The target is the flagellar protein FlgN from Ignavibacteriota, possibly a single domain of it.

Target sequence: MDLKELYSSLQKHEKNLNELLETVQKKQIALISMSHQGIEDSIQQEEKLLIRVKEIEKERQSALDNLTLTYNTKFNSTKLSDVVEKLKNLVSEDELKSLSKFENKIKNLAEMISDVNNQNMFLIQHSKRFINETINTLLSNNKKSIVDRKI

Starting binder: MKKLKKFFKYLDRVEKYNNSPLWAYFFNAIIEALFGEVKSKKPDFEKYKRLEKEVEKGLRKLLEE

Predicted complex (target, then binder):
Amino acid sequence: MDLKELYSSLQKHEKNLNELLETVQKKQIALISMSHQGIEDSIQQEEKLLIRVKEIEKERQSALDNLTLTYNTKFNSTKLSDVVEKLKNLVSEDELKSLSKFENKIKNLAEMISDVNNQNMFLIQHSKRFINETINTLLSNNKKSIVDRKI
Amino acid sequence: MKKLKKFFKYLDRVEKYNNSPLWAYFFNAIIEALFGEVKSKKPDFEKYKRLEKEVEKGLRKLLEE
């Protein structure tokens, strides 16, 4: 069974997701340091990499369709775990280990990206709340000072 | 205070981007296609507490300018 196209798509996913992880990590640093340029650069890179993830996923789906047509292999789903299970007795043990290694790496990267992206959203929302509370406190202190000027 | 209000308005735009269709597509289509439902881990609350402290320090410095 020829798995070249499938491996190629998984290698591209791994590379692209590593770049996306680095990008969301740099965005976090930029949010903490309030660097407009860093945030803008990260946003532009995020857009590029997210579009590329979409393109790579189309390649992976095409590779699975070709396996179905060429080898009459019926996949229950496109999930990597289901693909690995279906191929279990159709490919060598080394090929199966390689697929499982990609699955674990890509899953770990996706989880790390999700965690950092959630942290970045938290930072944005917390910073907005902190700014509003600070401004409201300063306005309240000004009003209190006006009222209490004769005590 | 002028710099803080300007940064707040900027963060509003950044927040809308983080809720973009591209990120929604990543999580709801790509991750689902690869893994099905990915179980969220509990947040690392100590990490979030550090992030709060660090960003507040920077925002207070911005107020002083």

All structures and binding outcomes here come from computational prediction, not measurement.

## W23 and F35

Problem: What does W23R/F35M do in the binder's second helix?

Solution: It is predicted to be harmless, and the starting design remains the running best. R23 trades tryptophan's packing on target L20, V24, L50 and I113 for a salt bridge to E46 and a hydrogen bond to N117, but lies near the like-charged K27. These effects may cancel. M35 keeps phenylalanine's partners.

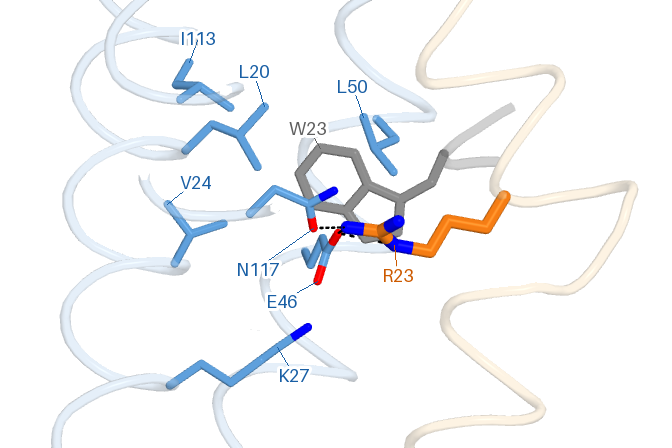
W23R is shown near target K27, E46 and N117, with the old side chain gray, the new one orange and target residues blue. Only one of the repeated predictions is pictured each time, with dashes for its possible hydrogen bonds; the text follows the consensus of the predictions, so the two can differ.

## Y10 and Y17

Problem: How does Y10L/Y17Q fare in the first helix?

Solution: Predicted binding is about unchanged. L10 loses the hydrogen bond to target E40 but still covers H36 and I39, while Q17 retains I43. Neither ring appears essential.

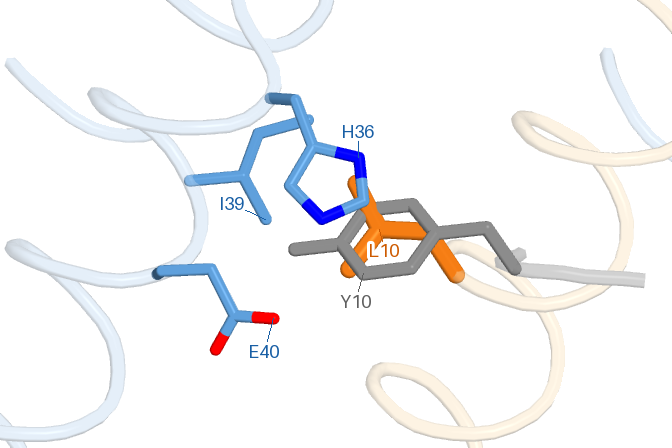
Y10L is shown with target H36, I39 and E40.

## Y10 and L11

Problem: What happens with the neighboring substitutions Y10W/L11H?

Solution: The pair is computed to be unfavorable. W10 hydrogen-bonds to target H36 instead of E40. H11 adds target M34 and I124 to leucine's partners, S127 and K128, but a polar ring may suit those greasy additions poorly.

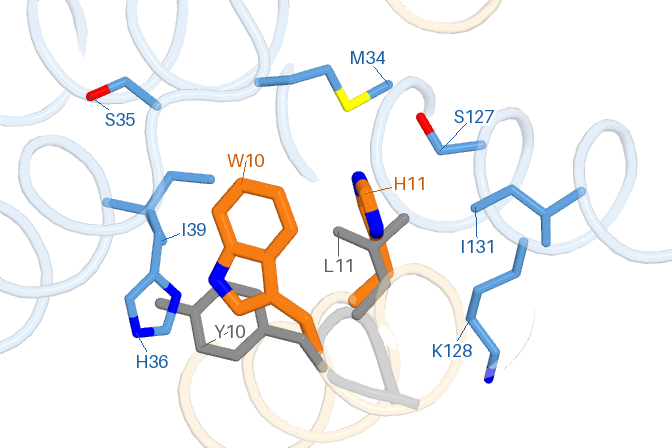
Y10W/L11H is shown with target M34, H36, S127 and K128.

## K5, F7, G58 and R60

Problem: How does K5R/F7M/G58R/R60Q affect the first and third helices?

Solution: Predicted binding holds level, so nothing is kept. R5 loosens its contact with target I135, and M7 moves from target M34 to I131. R58 reaches M34 and hydrogen-bonds to the S33 backbone, perhaps compensating. Q60 still rests on target F130.

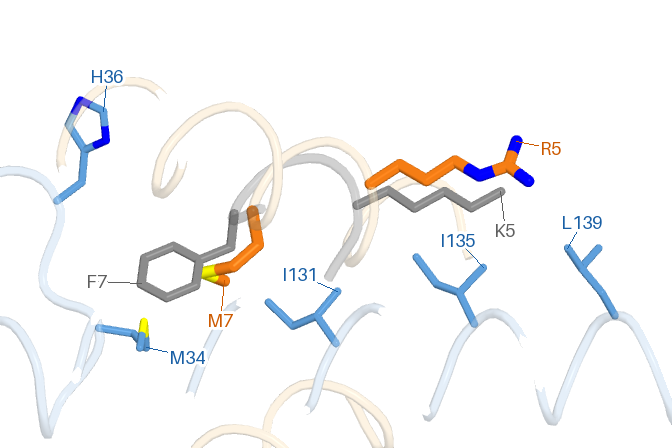
K5R/F7M is shown with target M34, I131 and I135.

## Y10, Y17, Y48 and V55

Problem: What does Y10L/Y17Q/Y48S/V55T do?

Solution: Predicted binding is weaker. Y10L/Y17Q alone was tolerated, which points to the third-helix substitutions. Small S48 gives up tyrosine's packing on target Q119 and F122, and the more polar T55 leaves L123 for M34.

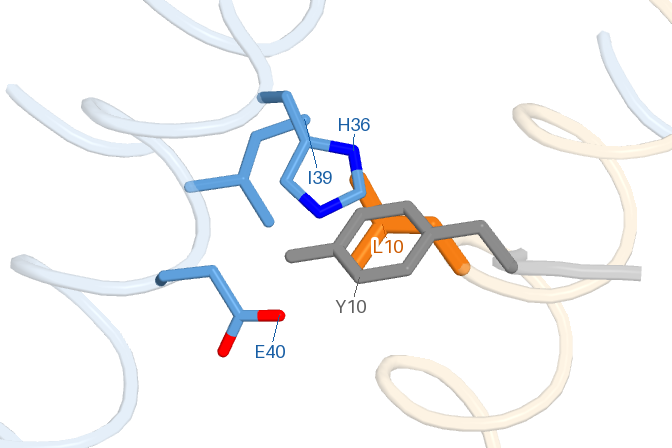
Y10L is shown beside target H36, I39 and E40.

## F8, E15, N18 and F35

Problem: What follows from F8L/E15D/N18H/F35Q, mostly in the first helix?

Solution: The variant is predicted to be harmless. L8 loses target N132, D15 loses M121 and Q35 loses I106. However, D15 preserves the bonds to target Q125 and K128, and H18 those to K27 and N117, which may explain the tolerance.

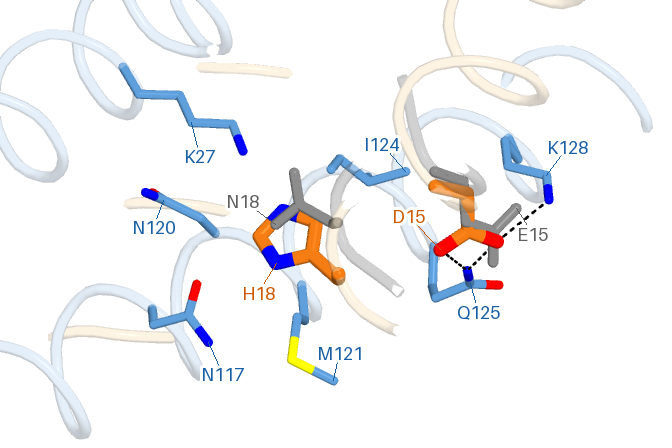
E15D/N18H is shown with target K27, N117, Q125 and K128.

## V14, E52, E54 and V55

Problem: How do the first and third helices take V14F/E52I/E54P/V55Y?

Solution: This is predicted to diminish binding sharply. F14 retains target I43 but loses I39 and I124, while I52 keeps F122 and H126. Y55 gains target L31, I32 and S127, yet its bulk may push the helices apart. P54 has no steady partner, and proline probably disrupts the helix.

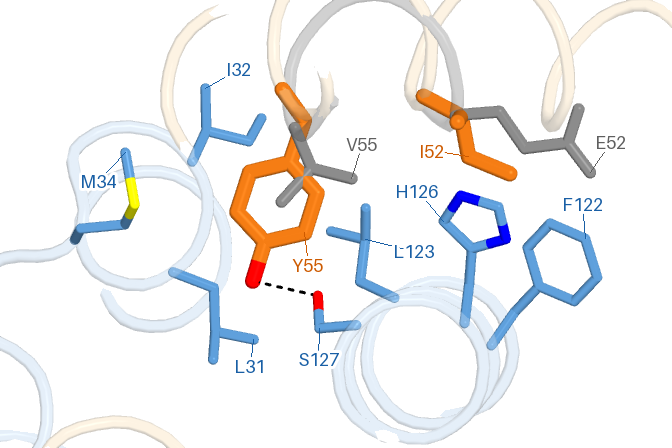
E52I/V55Y is shown with target L31, I32, F122, L123, H126 and S127.

## L11, V14, G36 and R60

Problem: What comes of L11R/V14W/G36Y/R60I?

Solution: Predicted binding is far weaker, and the binder shifts position. R11 leaves target S127 and K128 for N132 and I135, while W14 abandons I39 and I43. Added charge and bulk plausibly dislodge the first helix. In the loop, Y36 meets target K79, and I60 still contacts F130.

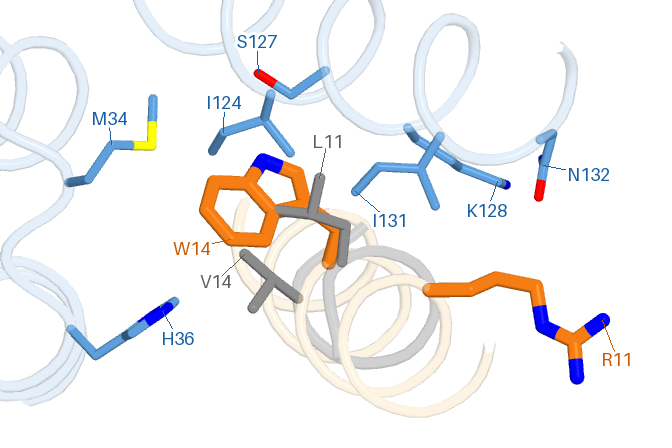
L11R/V14W is shown with target I124, S127, K128 and N132, the old binder laid onto the new pose.

## L51 and L62

Problem: Can the third helix accommodate L51H/L62F?

Solution: These substitutions are predicted to be harmful. H51 keeps target L123 and gains I32 but loses Q28 and Q119. F62 only grazes target M34, against which leucine packed. Flat rings may fit these sites less well.

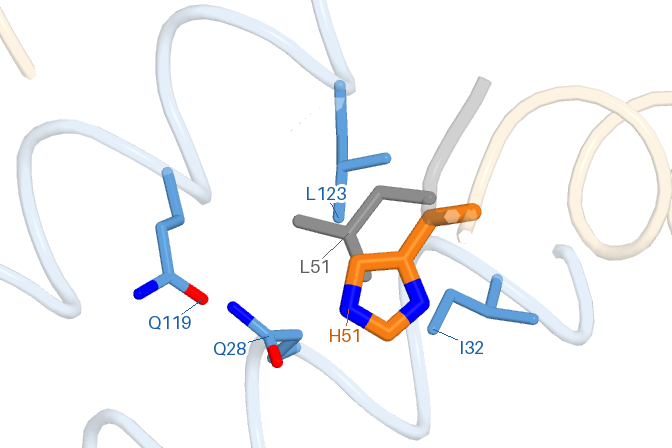
L51H is shown with target Q28, I32, Q119 and L123.

## F7, Y17, I30 and E32

Problem: What does F7G/Y17F/I30L/E32D do to the first two helices?

Solution: It is computed to be unfavorable. F17 adds target E46 and E47, L30 adds H13 and L17, and D32 stays peripheral. G7 loses the packing on target M34 and may destabilize its helix, making it a plausible culprit.

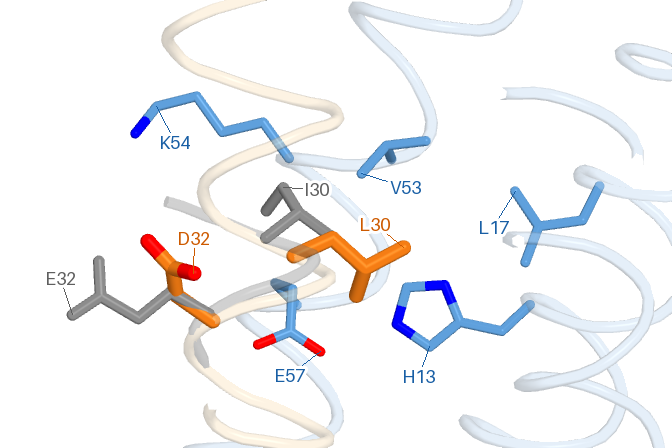
I30L/E32D is shown with target H13, L17, V53 and E57.

## L4 and E56

Problem: What is the effect of the smaller side chains in L4T/E56D?

Solution: Predicted binding is weaker. First-helix T4 still touches target I131, though with less hydrophobic surface. Third-helix D56 keeps the hydrogen bond to target H126 but no longer packs against it. Both new residues also form helices less readily, which may contribute.

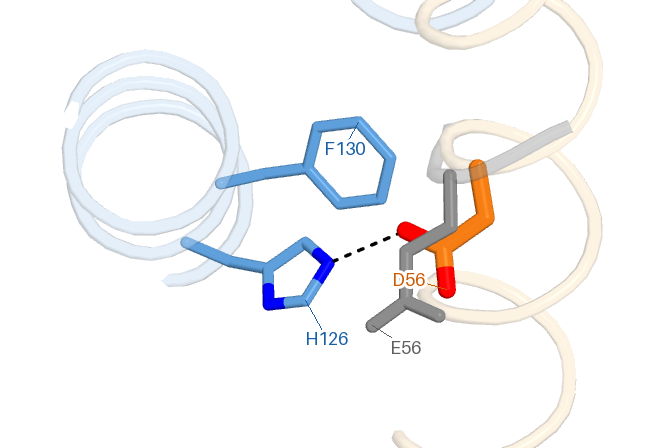
E56D is shown with target H126 and F130.

## E52 and E54

Problem: How does E52Y/E54D fare in the third helix?

Solution: The pair is predicted to diminish binding. Y52 exchanges target F122 for L123 and hydrogen-bonds to the H126 backbone, while binder E56 loses its hold on H126. The ring may displace that neighbor. D54, like the glutamate before it, only brushes target I32.

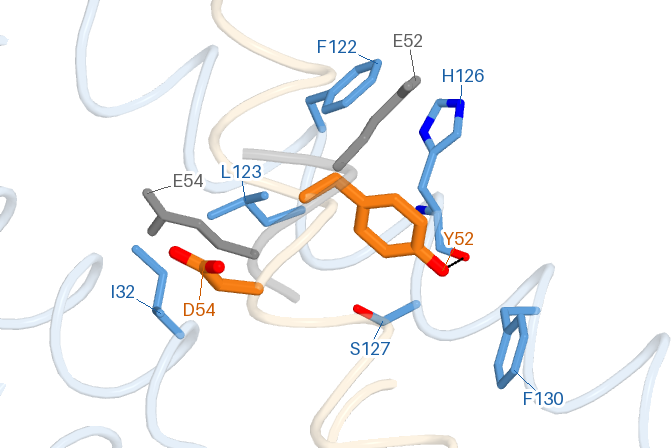
E52Y/E54D is shown with target I32, F122, L123 and H126.

## V14 and N18

Problem: What does V14F/N18M do in the first helix?

Solution: Predicted binding is essentially the same. M18 swaps hydrogen bonds to target K27 and N117 for broader packing, including I124, which F14 vacates. Phenylalanine is tolerated here, suggesting that V14F alone did not cause the earlier steep decline.

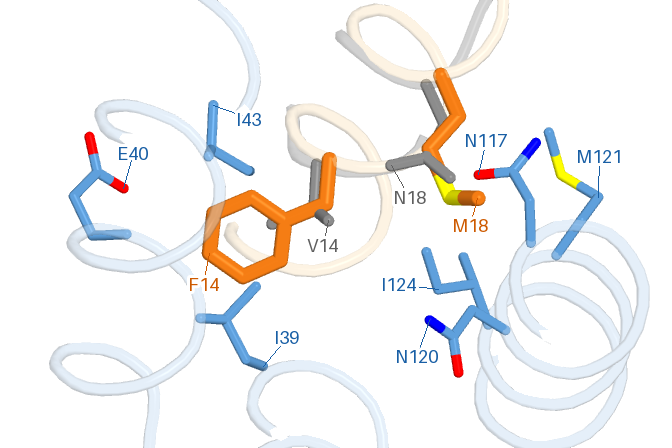
V14F/N18M is shown with target I39, I43, N117, M121 and I124.

## F8 and F26

Problem: What happens with F8Y/F26Q, in the first and second helices?

Solution: It is predicted to boost binding and becomes the running best. Y8 keeps its packing on target K128, I131 and N132, adding a hydrogen bond to N132. Q26 withdraws from target L17, L20, V53 and I113 to lie along L50 and K54. Binder F27 now reaches L20, so repacking may help, but neither substitution is tested alone.

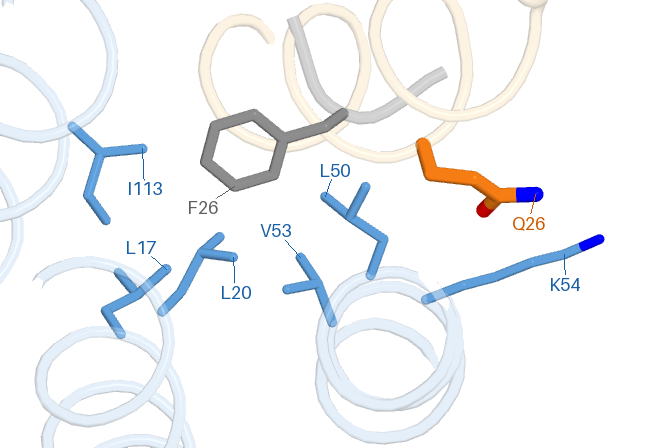
F26Q is shown with target L17, L20, L50, V53, K54 and I113.

## L4, F7, E15 and L22

Problem: What does L4R/F7K/E15V/L22K do to the new running best?

Solution: It is computed to be strongly unfavorable, and the binder changes position. R4 leaves target I131, K7 leaves M34, and K22 loses E47 without finding a steady partner. V15 cannot bond to target Q125 or K128. Putting charges at hydrophobic sites while removing a salt bridge probably unseats the binder.

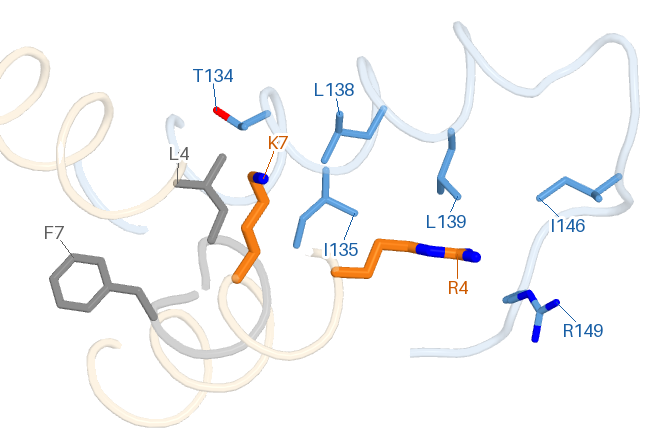
L4R/F7K is shown with target T134, I135, L138 and L139, the old binder laid onto the new pose.

## N18, I30, A33 and L34

Problem: How does N18Q/I30A/A33S/L34M, mostly in the second helix, change the running best?

Solution: Predicted binding is stronger, and the variant is kept. Q18 retains target K27 and also hydrogen-bonds to N117, while A30 gives up V53. Where alanine made only glancing contact, S33 hydrogen-bonds to target E57, R60, Q61 and T78. Binder M34 keeps the backbone bond to target L80 and adds packing on H13 and I106. The polar network is a plausible source of the gain, though no substitution is isolated.

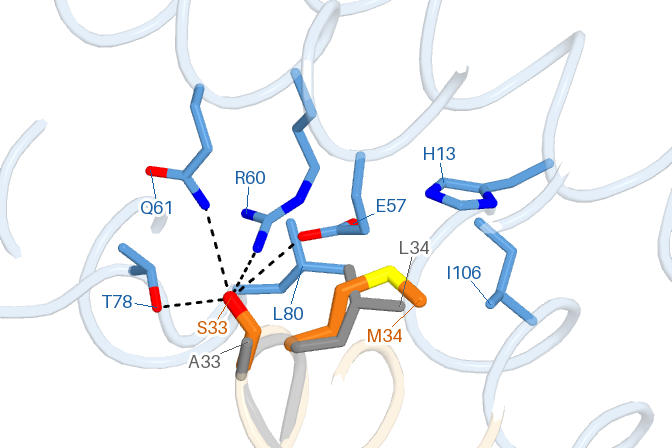
A33S/L34M is shown with target H13, E57, R60, Q61, T78, L80 and I106.

## What the predictions favor

The best design overall carries F8Y/N18Q/F26Q/I30A/A33S/L34M. Its interface is confidently predicted, although Y8's hydrogen bond to target N132 does not persist.

Final binder: MKKLKKFYKYLDRVEKYQNSPLWAYQFNAAIESMFGEVKSKKPDFEKYKRLEKEVEKGLRKLLEE

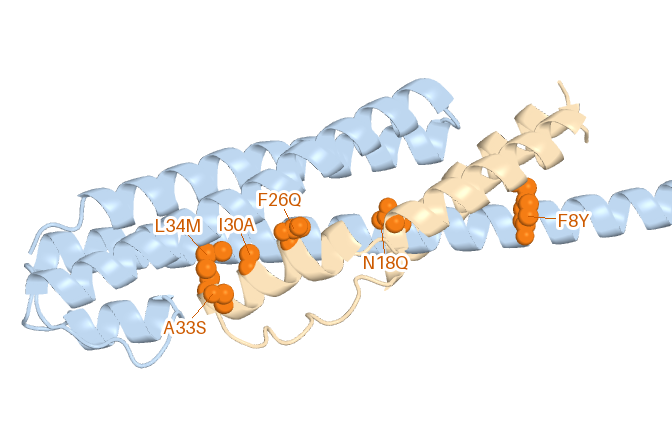
The final complex shows the target in pale blue, the binder in pale orange and the substituted side chains as orange spheres.

In the first helix, the predictions favor hydrophobic residues at binder positions 4, 7, 11 and 14, along target M34, I39, I124 and I131. An acid at 15 suits target K128, and glutamine at 18 suits K27 and N117.

In the second helix, binder W23 and F27 cover target L20, L50 and I113, although arginine is tolerated at 23. The favored combination places glutamine at 26, alanine at 30, a small hydrogen-bonding serine at 33 and methionine at 34, beside the target's T78–L80 loop.

In the third helix, binder Y48, L51, V55 and L59 pack along target Q119, F122, L123 and F130, with E52 and E56 against H126.

Variants with proline or glycine in a helix, positive charges at 4, 7 or 11, or rings at 51, 52 or 55 all have weaker predicted binding. These features are best avoided, though each was tested only alongside other substitutions.